# Substitutions in a minibinder against the copper chaperone PCu(A)C

The target was PCu(A)C, a copper chaperone from Alphaproteobacteria, and the binder was a 63-residue miniprotein.

Target sequence: MNKAIFMIAAIAAAFLLQTTHARATTDNAAKTITISAAWARATFAKAKSAAAYMTLKNDTGQADRLIAVKSPIAKKVGIHRTSIEDGIMKMGAVGSIEIPAGGMAMLKPGAHHVMFMGLKEPLKEGDHFPLTLVFTKAGEIRVDVQVLKAGATGGAHKHHH

Starting binder: EEFEFDVEELEYLFRNSHFDTSDPSDPEFFEPFLELSEDVSEYEVMYMYVLALDFIYYLKKRQ

A model of the two together, with the target as the first chain:
Amino acid sequence: MNKAIFMIAAIAAAFLLQTTHARATTDNAAKTITISAAWARATFAKAKSAAAYMTLKNDTGQADRLIAVKSPIAKKVGIHRTSIEDGIMKMGAVGSIEIPAGGMAMLKPGAHHVMFMGLKEPLKEGDHFPLTLVFTKAGEIRVDVQVLKAGATGGAHKHHH
Amino acid sequence: EEFEFDVEELEYLFRNSHFDTSDPSDPEFFEPFLELSEDVSEYEVMYMYVLALDFIYYLKKRQ
């Protein structure tokens, strides 16, 4: 009876040590920011800029911030915001976008967006291109951006007429 | 850097330009913005293009 008790205790201790090791090596990759509906509009042939939009969902339990963006499709890639106040439409760079713990941030037309300046090639409907998002806590996350029609307003809507 | 445009002036330009807003890739779509100032740099044109697309979205939401 006493030997069986010691064996159970030893197994439980070994199990706790193993779970500690596994937790230390894998947790940040599995619990992260989810990027969905990443899209951009097709551009005209001589366009030198573009924007991308998406939803960022933070399932990590901690507030995080999008602090940088990278892509090979342009010379400069940054985080920007459009606003309309008192009859004035403004656009400028911002340093970051906060994503609350358990919440989300939406990058959408007329609000926050990823700005591409110095496009290397025009964006054609049906194209895909890589975008890396850099978060303070979640680190780097790579997504595939879908190029929609030039008049698109969101990633899920297509109308036949 | 931050760029600003008067919404009423932009709306007037769009209404008088006969742009087809269903195809913003049309080069004529930018003519009102390029005519705003001779001092428009290539860098500023990059901002104006994205702003114009956001402005079309703004106009559609008002209807």

The site was a surface of strands and loops featuring the target's M89, M91, M115 and M117. The binder's first strand made backbone hydrogen bonds with target M89 and M91, while its third helix lay across the site, reaching from target K48 to I84.

Every structure and outcome here was computed, so the verdicts reflect predicted interface scores and not measured affinities. Each round made substitutions in the incumbent, the best binder so far, and was judged against it.

## Round 1: D23N/E42D/D54I

D23N/E42D/D54I had a strongly negative predicted effect, and the variant could not be placed reliably. Binder D23 and E42 had only grazed the target, but D54 had hydrogen-bonded to target Y53, T82 and the G110 backbone. Isoleucine's side chain cannot make such bonds, so D54I was the likeliest cause.

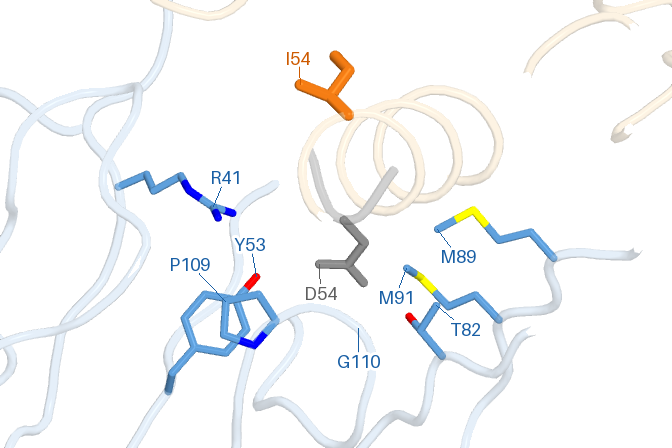
D54I overlaid on the earlier pose near target Y53, T82 and G110, with the old side chain gray, the new one orange and target residues blue. Each close-up shows one of several predicted models, with close polar atoms joined by dashes; the text goes by what most predictions agree on, which may be fewer bonds.

## Round 2: E1K/L10F/Y58H

E1K/L10F/Y58H was inferior by the score and gave no dependable binding pose. Of the original residues, only Y58, on the third helix, had made substantial contact, resting against target I84. A smaller, more polar histidine may cover that hydrophobic side chain less well, though the other substitutions could have contributed.

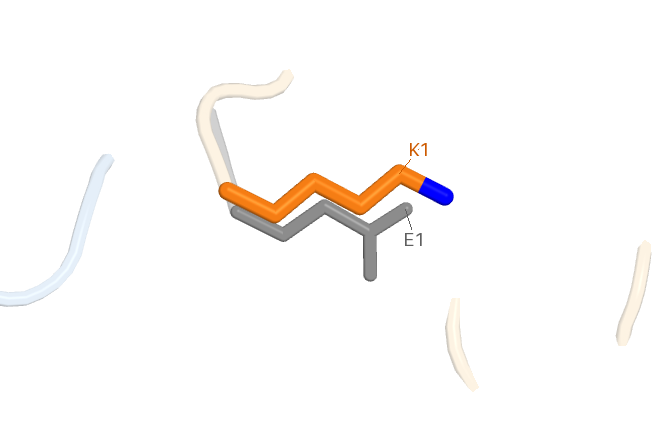
E1K in close-up, with no target residue near enough to be drawn.

## Round 3: L51M

With L51M, predicted binding was improved. Leucine on the third helix had touched target M89 and M91; methionine kept both and also reached K90. Its longer, flexible side chain probably fitted this stretch of strand more closely while remaining hydrophobic. The variant became the incumbent.

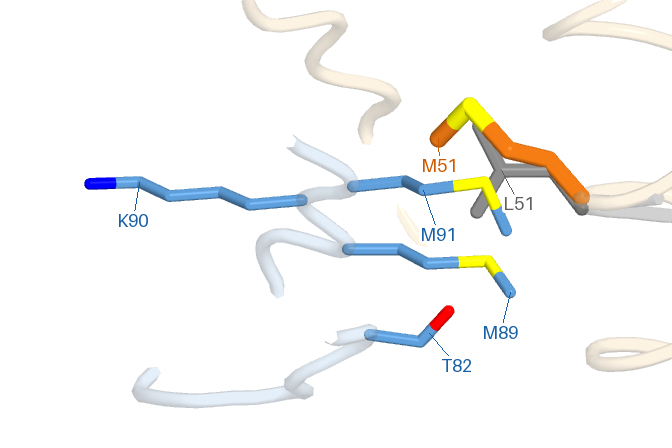
L51M beside target T82, M89, K90 and M91.

## Round 4: V7H/P24S/M46V

V7H/P24S/M46V was predicted to destabilize the complex greatly, and its placement was uncertain. All three positions had been in contact: binder V7 with target G87 and I88, loop residue P24 with A150 and G151, and M46 with K48, S49 and M117. Short, branched valine might not span the space methionine had filled, but the losses could not be separated.

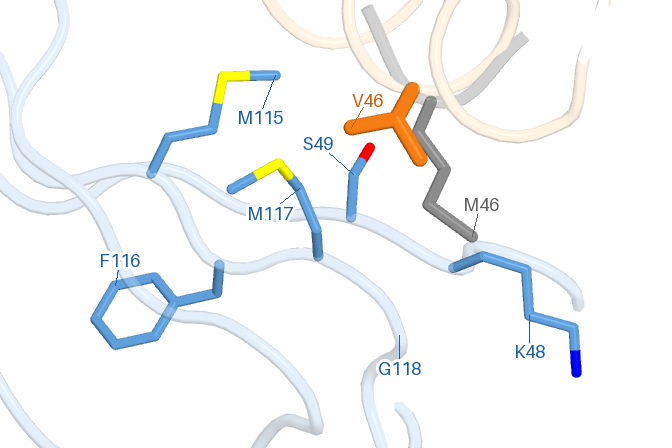
M46V near target K48, S49, M117 and G118.

## Round 5: E2V/L53V/F55Q

Predicted binding was sharply reduced by E2V/L53V/F55Q, with no trustworthy pose to inspect. Binder E2 and L53 had been marginal contacts, whereas F55 had leaned on target M89. Replacing that ring with a polar amide plausibly removed hydrophobic cover from the methionine.

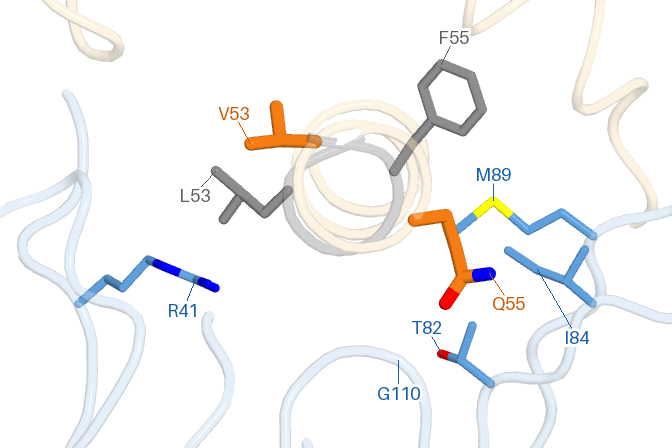
F55Q and L53V superimposed on the earlier pose, with target R41, I84 and M89.

## Round 6: F5A/V7W/M51D

F5A/V7W/M51D was far inferior by the score, and the model found no convincing arrangement. Binder F5 and V7 had made backbone hydrogen bonds to target M89 and G87, and drastic changes in size could have disturbed that alignment. M51D also put a charge where a hydrophobic side chain had met target M89 and M91.

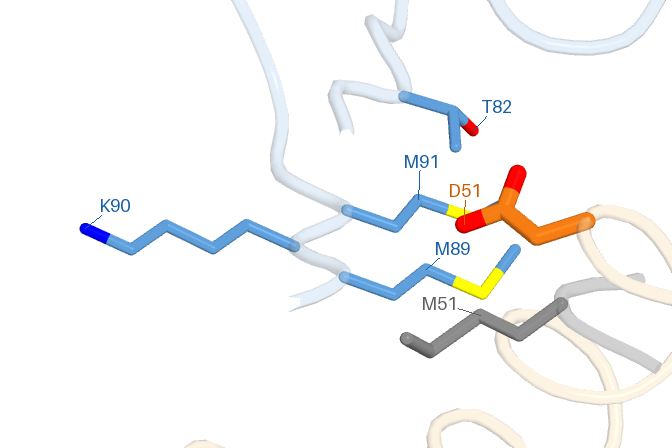
M51D laid onto the earlier pose beside target M89, K90 and M91.

## Round 7: D23L/L53Q/D54H

The predicted effect of D23L/L53Q/D54H was strongly negative, leaving the pose unresolved. Binder D23 and L53 had made little or no contact, so suspicion fell on D54. Histidine can hydrogen-bond, but its bulkier ring probably could not reproduce aspartate's fit against target T82 and the G110 backbone.

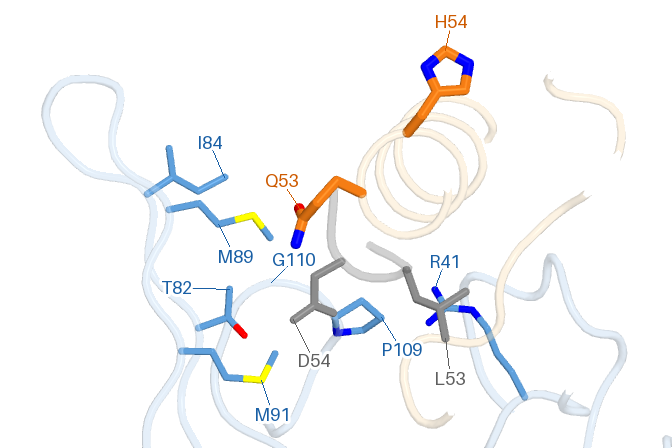
D54H and L53Q overlaid on the earlier pose, near target R41, T82 and G110.

## Round 8: E1W/Y43M/M51V

E1W/Y43M/M51V reduced predicted binding. The pose shifted, and the new terminal tryptophan lay against target R81, K90, M91 and G92. On the third helix, however, M43 lost tyrosine's contact with target M117, and V51 kept M91 but no longer reached M89 or K90. Gains at the terminus apparently did not compensate for a looser helix.

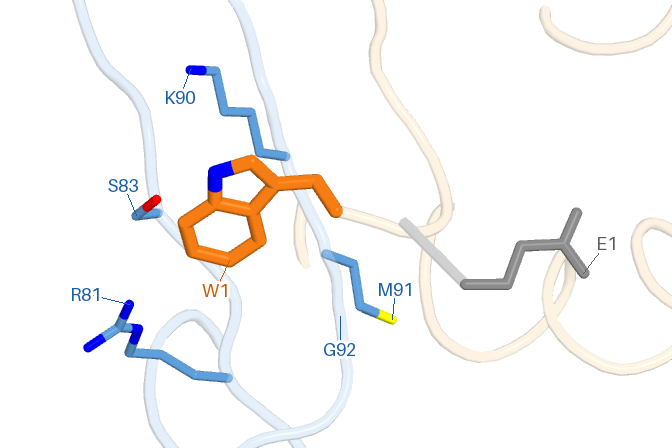
E1W near target R81, K90, M91 and G92, with the old binder laid onto the new pose.

## Round 9: V45Q/V50I/L53F

V45Q/V50I/L53F was predicted to stabilize the complex substantially. Isoleucine at binder position 50 retained target A50 and M91 and added S49, A51 and H113, although the M115 contact dropped away. Binder F53 settled against target R41, which leucine had only brushed; an aromatic face suits arginine's flat, charged end. Q45, like the valine before it, stayed off the target.

Elsewhere, binder V7 and F33 picked up target M89. Fuller packing at positions 50 and 53 was a reasonable explanation, though neither was tested alone. All three substitutions were carried forward.

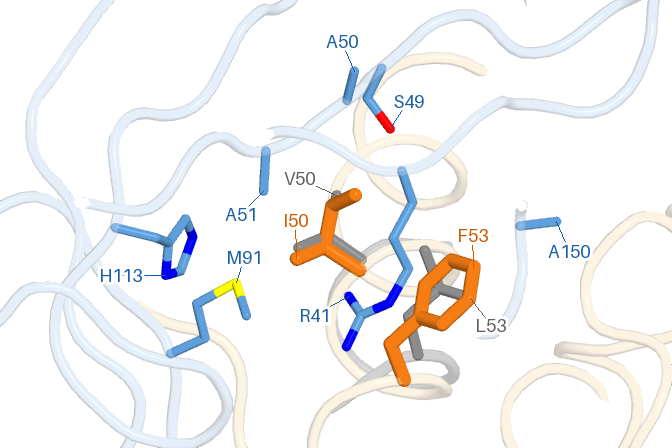
V50I and L53F among target R41, S49, A50, A51, M91 and H113.

## Round 10: E4S/P24M/P27L

E4S/P24M/P27L proved inferior by the score. In a shifted pose, binder M24 made a backbone hydrogen bond to target G151, and L27 spread across T43, F44 and A150. But S4, on the first strand, lost glutamate's salt bridge with target K90 and its contact with I88. That loss, or the flexibility from removing two loop prolines, may have outweighed the additions.

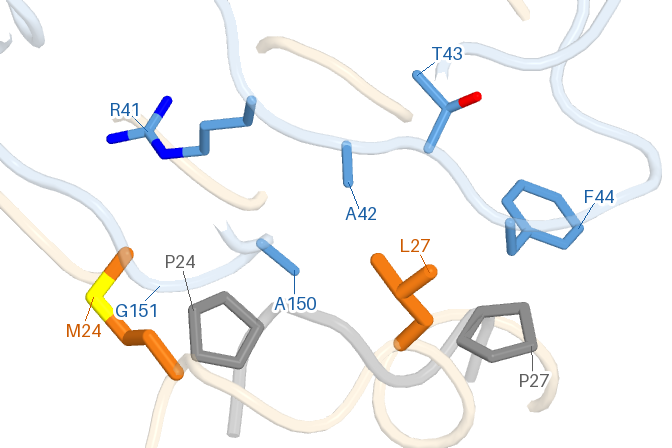
P24M and P27L near target T43, F44, A150 and G151, with the old binder superimposed on the new pose.

## Round 11: E1Q/D54E/F55L

With E1Q/D54E/F55L, predicted binding was greatly reduced. Binder E54 kept the hydrogen bond to the target's G110 backbone and reached M89 and P109, but exchanged the T82 hydrogen bond for one to target Y53. Binder L55 only skimmed target M89, and Q1 remained peripheral. Both the longer acid and the missing ring could have spoiled the fit.

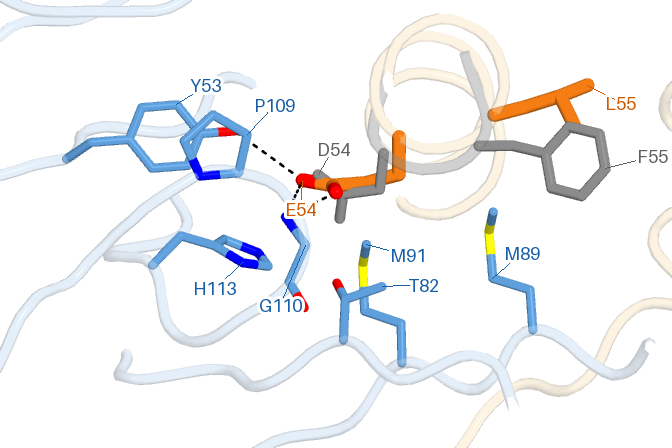
D54E and F55L beside target Y53, T82, M89 and G110.

## Round 12: D6T/F30I/M46E

The predicted effect of D6T/F30I/M46E was negative. Binder E46 preserved methionine's contacts and added a hydrogen bond to the target's G118 backbone, while positions 6 and 30 made little or no contact before or after. Elsewhere, binder E4 lost its salt bridge to target K90, and V7 lost I88 and M89. The trouble may have lain along that strand, but its source was unclear.

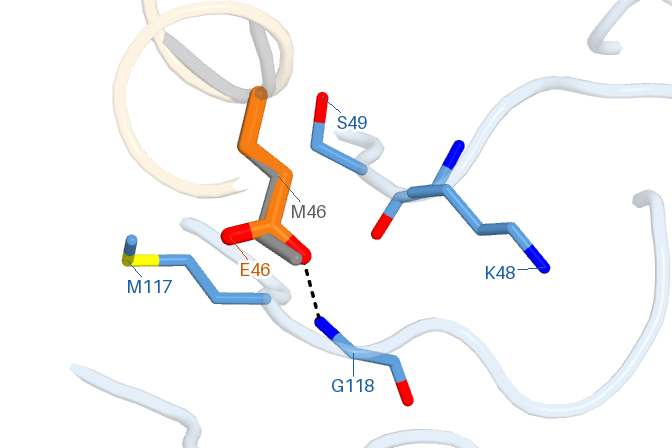
M46E with target K48, S49, M117 and G118.

## Round 13: P24A/E42D/D54E

P24A/E42D/D54E was predicted to destabilize the complex severely. Binder D42 gained a salt bridge with target K48, while A24 loosened its hold on A150. Binder E54 again hydrogen-bonded to target Y53 in place of T82. A second large decline with different companions suggested that position 54 needed aspartate's shorter reach as well as its charge.

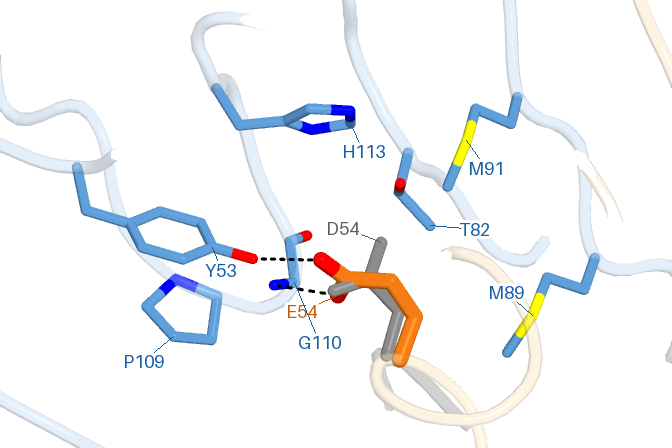
D54E near target Y53, T82, P109 and G110.

## Round 14: D26N/M46E/Y57L

D26N/M46E/Y57L was superior by the score. Binder E46 again kept target K48, S49 and M117 and added the G118 backbone hydrogen bond; glutamate offers a long chain for packing and a tip that accepts such bonds. Binder L57 retained tyrosine's contact with target P109, N26 stayed off the interface, and I50 gained target M115.

This time the binder's E4 and V7 contacts survived. Since M46E had also appeared in an inferior variant, it could not take the credit alone. The trio became the incumbent.

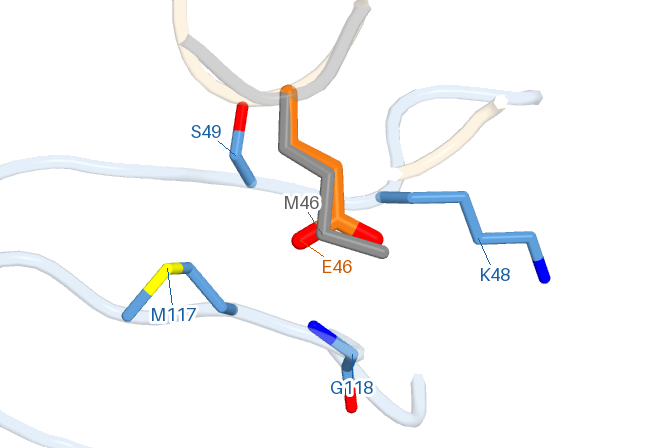
M46E alongside target K48, S49, M117 and G118.

## Round 15: V7N/E35D/Y49E

Predicted binding was markedly reduced for V7N/E35D/Y49E. Binder Y49 had lain against target T43, F44 and A47 and hydrogen-bonded to the F44 backbone. Glutamate gave up that bond and the T43 contact, bonding instead to target K48 and S49. Binder N7 traded packing against target M89 for a hydrogen bond to its backbone, and D35 made no lasting contact. New polar bonds seemed a poor replacement for lost packing.

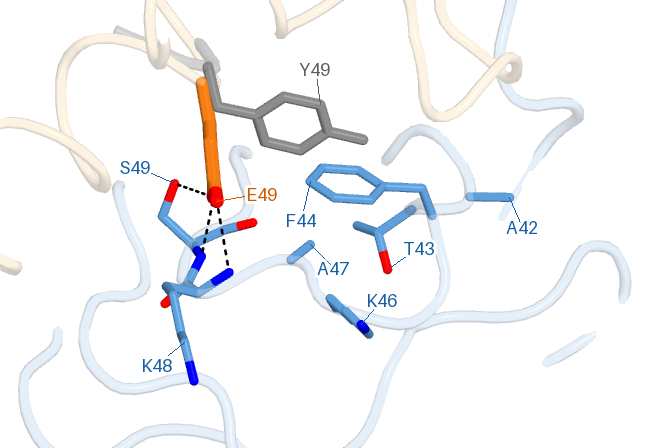
Y49E beside target T43, F44, A47, K48 and S49.

## Round 16: D6T/R15E/Y49E

D6T/R15E/Y49E was much inferior by the score. Binder T6 hardly met the target and E15 stayed clear, while E49 repeated its turn toward target K48 and S49. The recurrence pointed to a need for tyrosine's broad ring against this loop. As in the earlier D6T variant, binder E4 also lost its salt bridge and V7 lost target I88, so that substitution may have shared the blame.

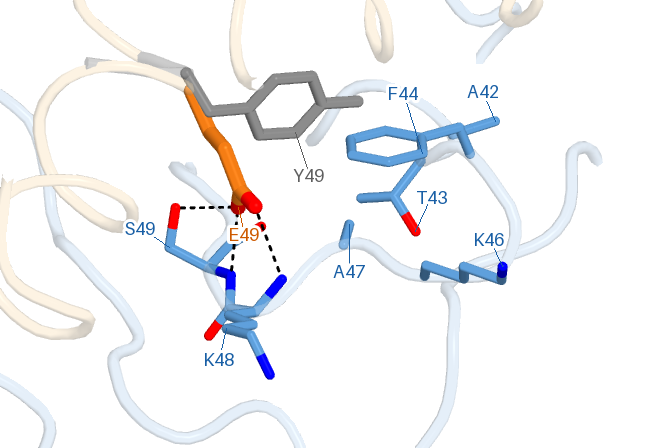
Y49E near target T43, F44, K48 and S49.

## What the predictions favor

The best design was the round 14 variant, which carried D26N/V45Q/M46E/V50I/L51M/L53F/Y57L. It was far superior to the start by the score, and its interface was predicted with confidence.

Final binder: EEFEFDVEELEYLFRNSHFDTSDPSNPEFFEPFLELSEDVSEYEQEYMYIMAFDFILYLKKRQ

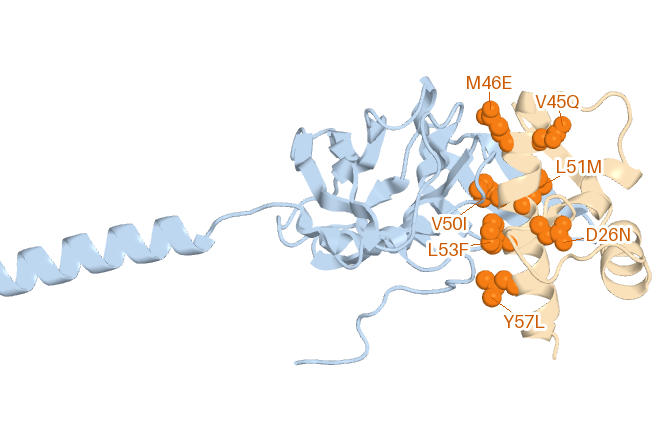
The final complex, with the target pale blue, the binder pale orange and side chains that differ from the start as orange spheres.

The predictions favored a third helix with hydrophobic side chains that filled the site: isoleucine at binder position 50 against target A50, M91 and H113, and methionine at 51 along M89 to M91. Only L51M was tested alone. Around them, the best design placed aromatic rings: binder Y43 on target M117, Y47 on H80 and the nearby methionines, Y49 on the F44 loop, F53 on R41, F55 on M89 and Y58 on I84. Position 46 accommodated a long side chain, either methionine or glutamate.

The favored polar anchors were binder D54, bonded to target T82 and G110, and E4, paired with K90. Beside E4, the backbones of binder F3, F5 and V7 held the target's G87 to M91 stretch.

The models argued against replacing D54, even with glutamate, putting an acid at binder position 49, shortening 51, removing the ring at 55 or disturbing the first strand. Extra contacts at the terminus or in loops did not make up for predicted losses at these anchors.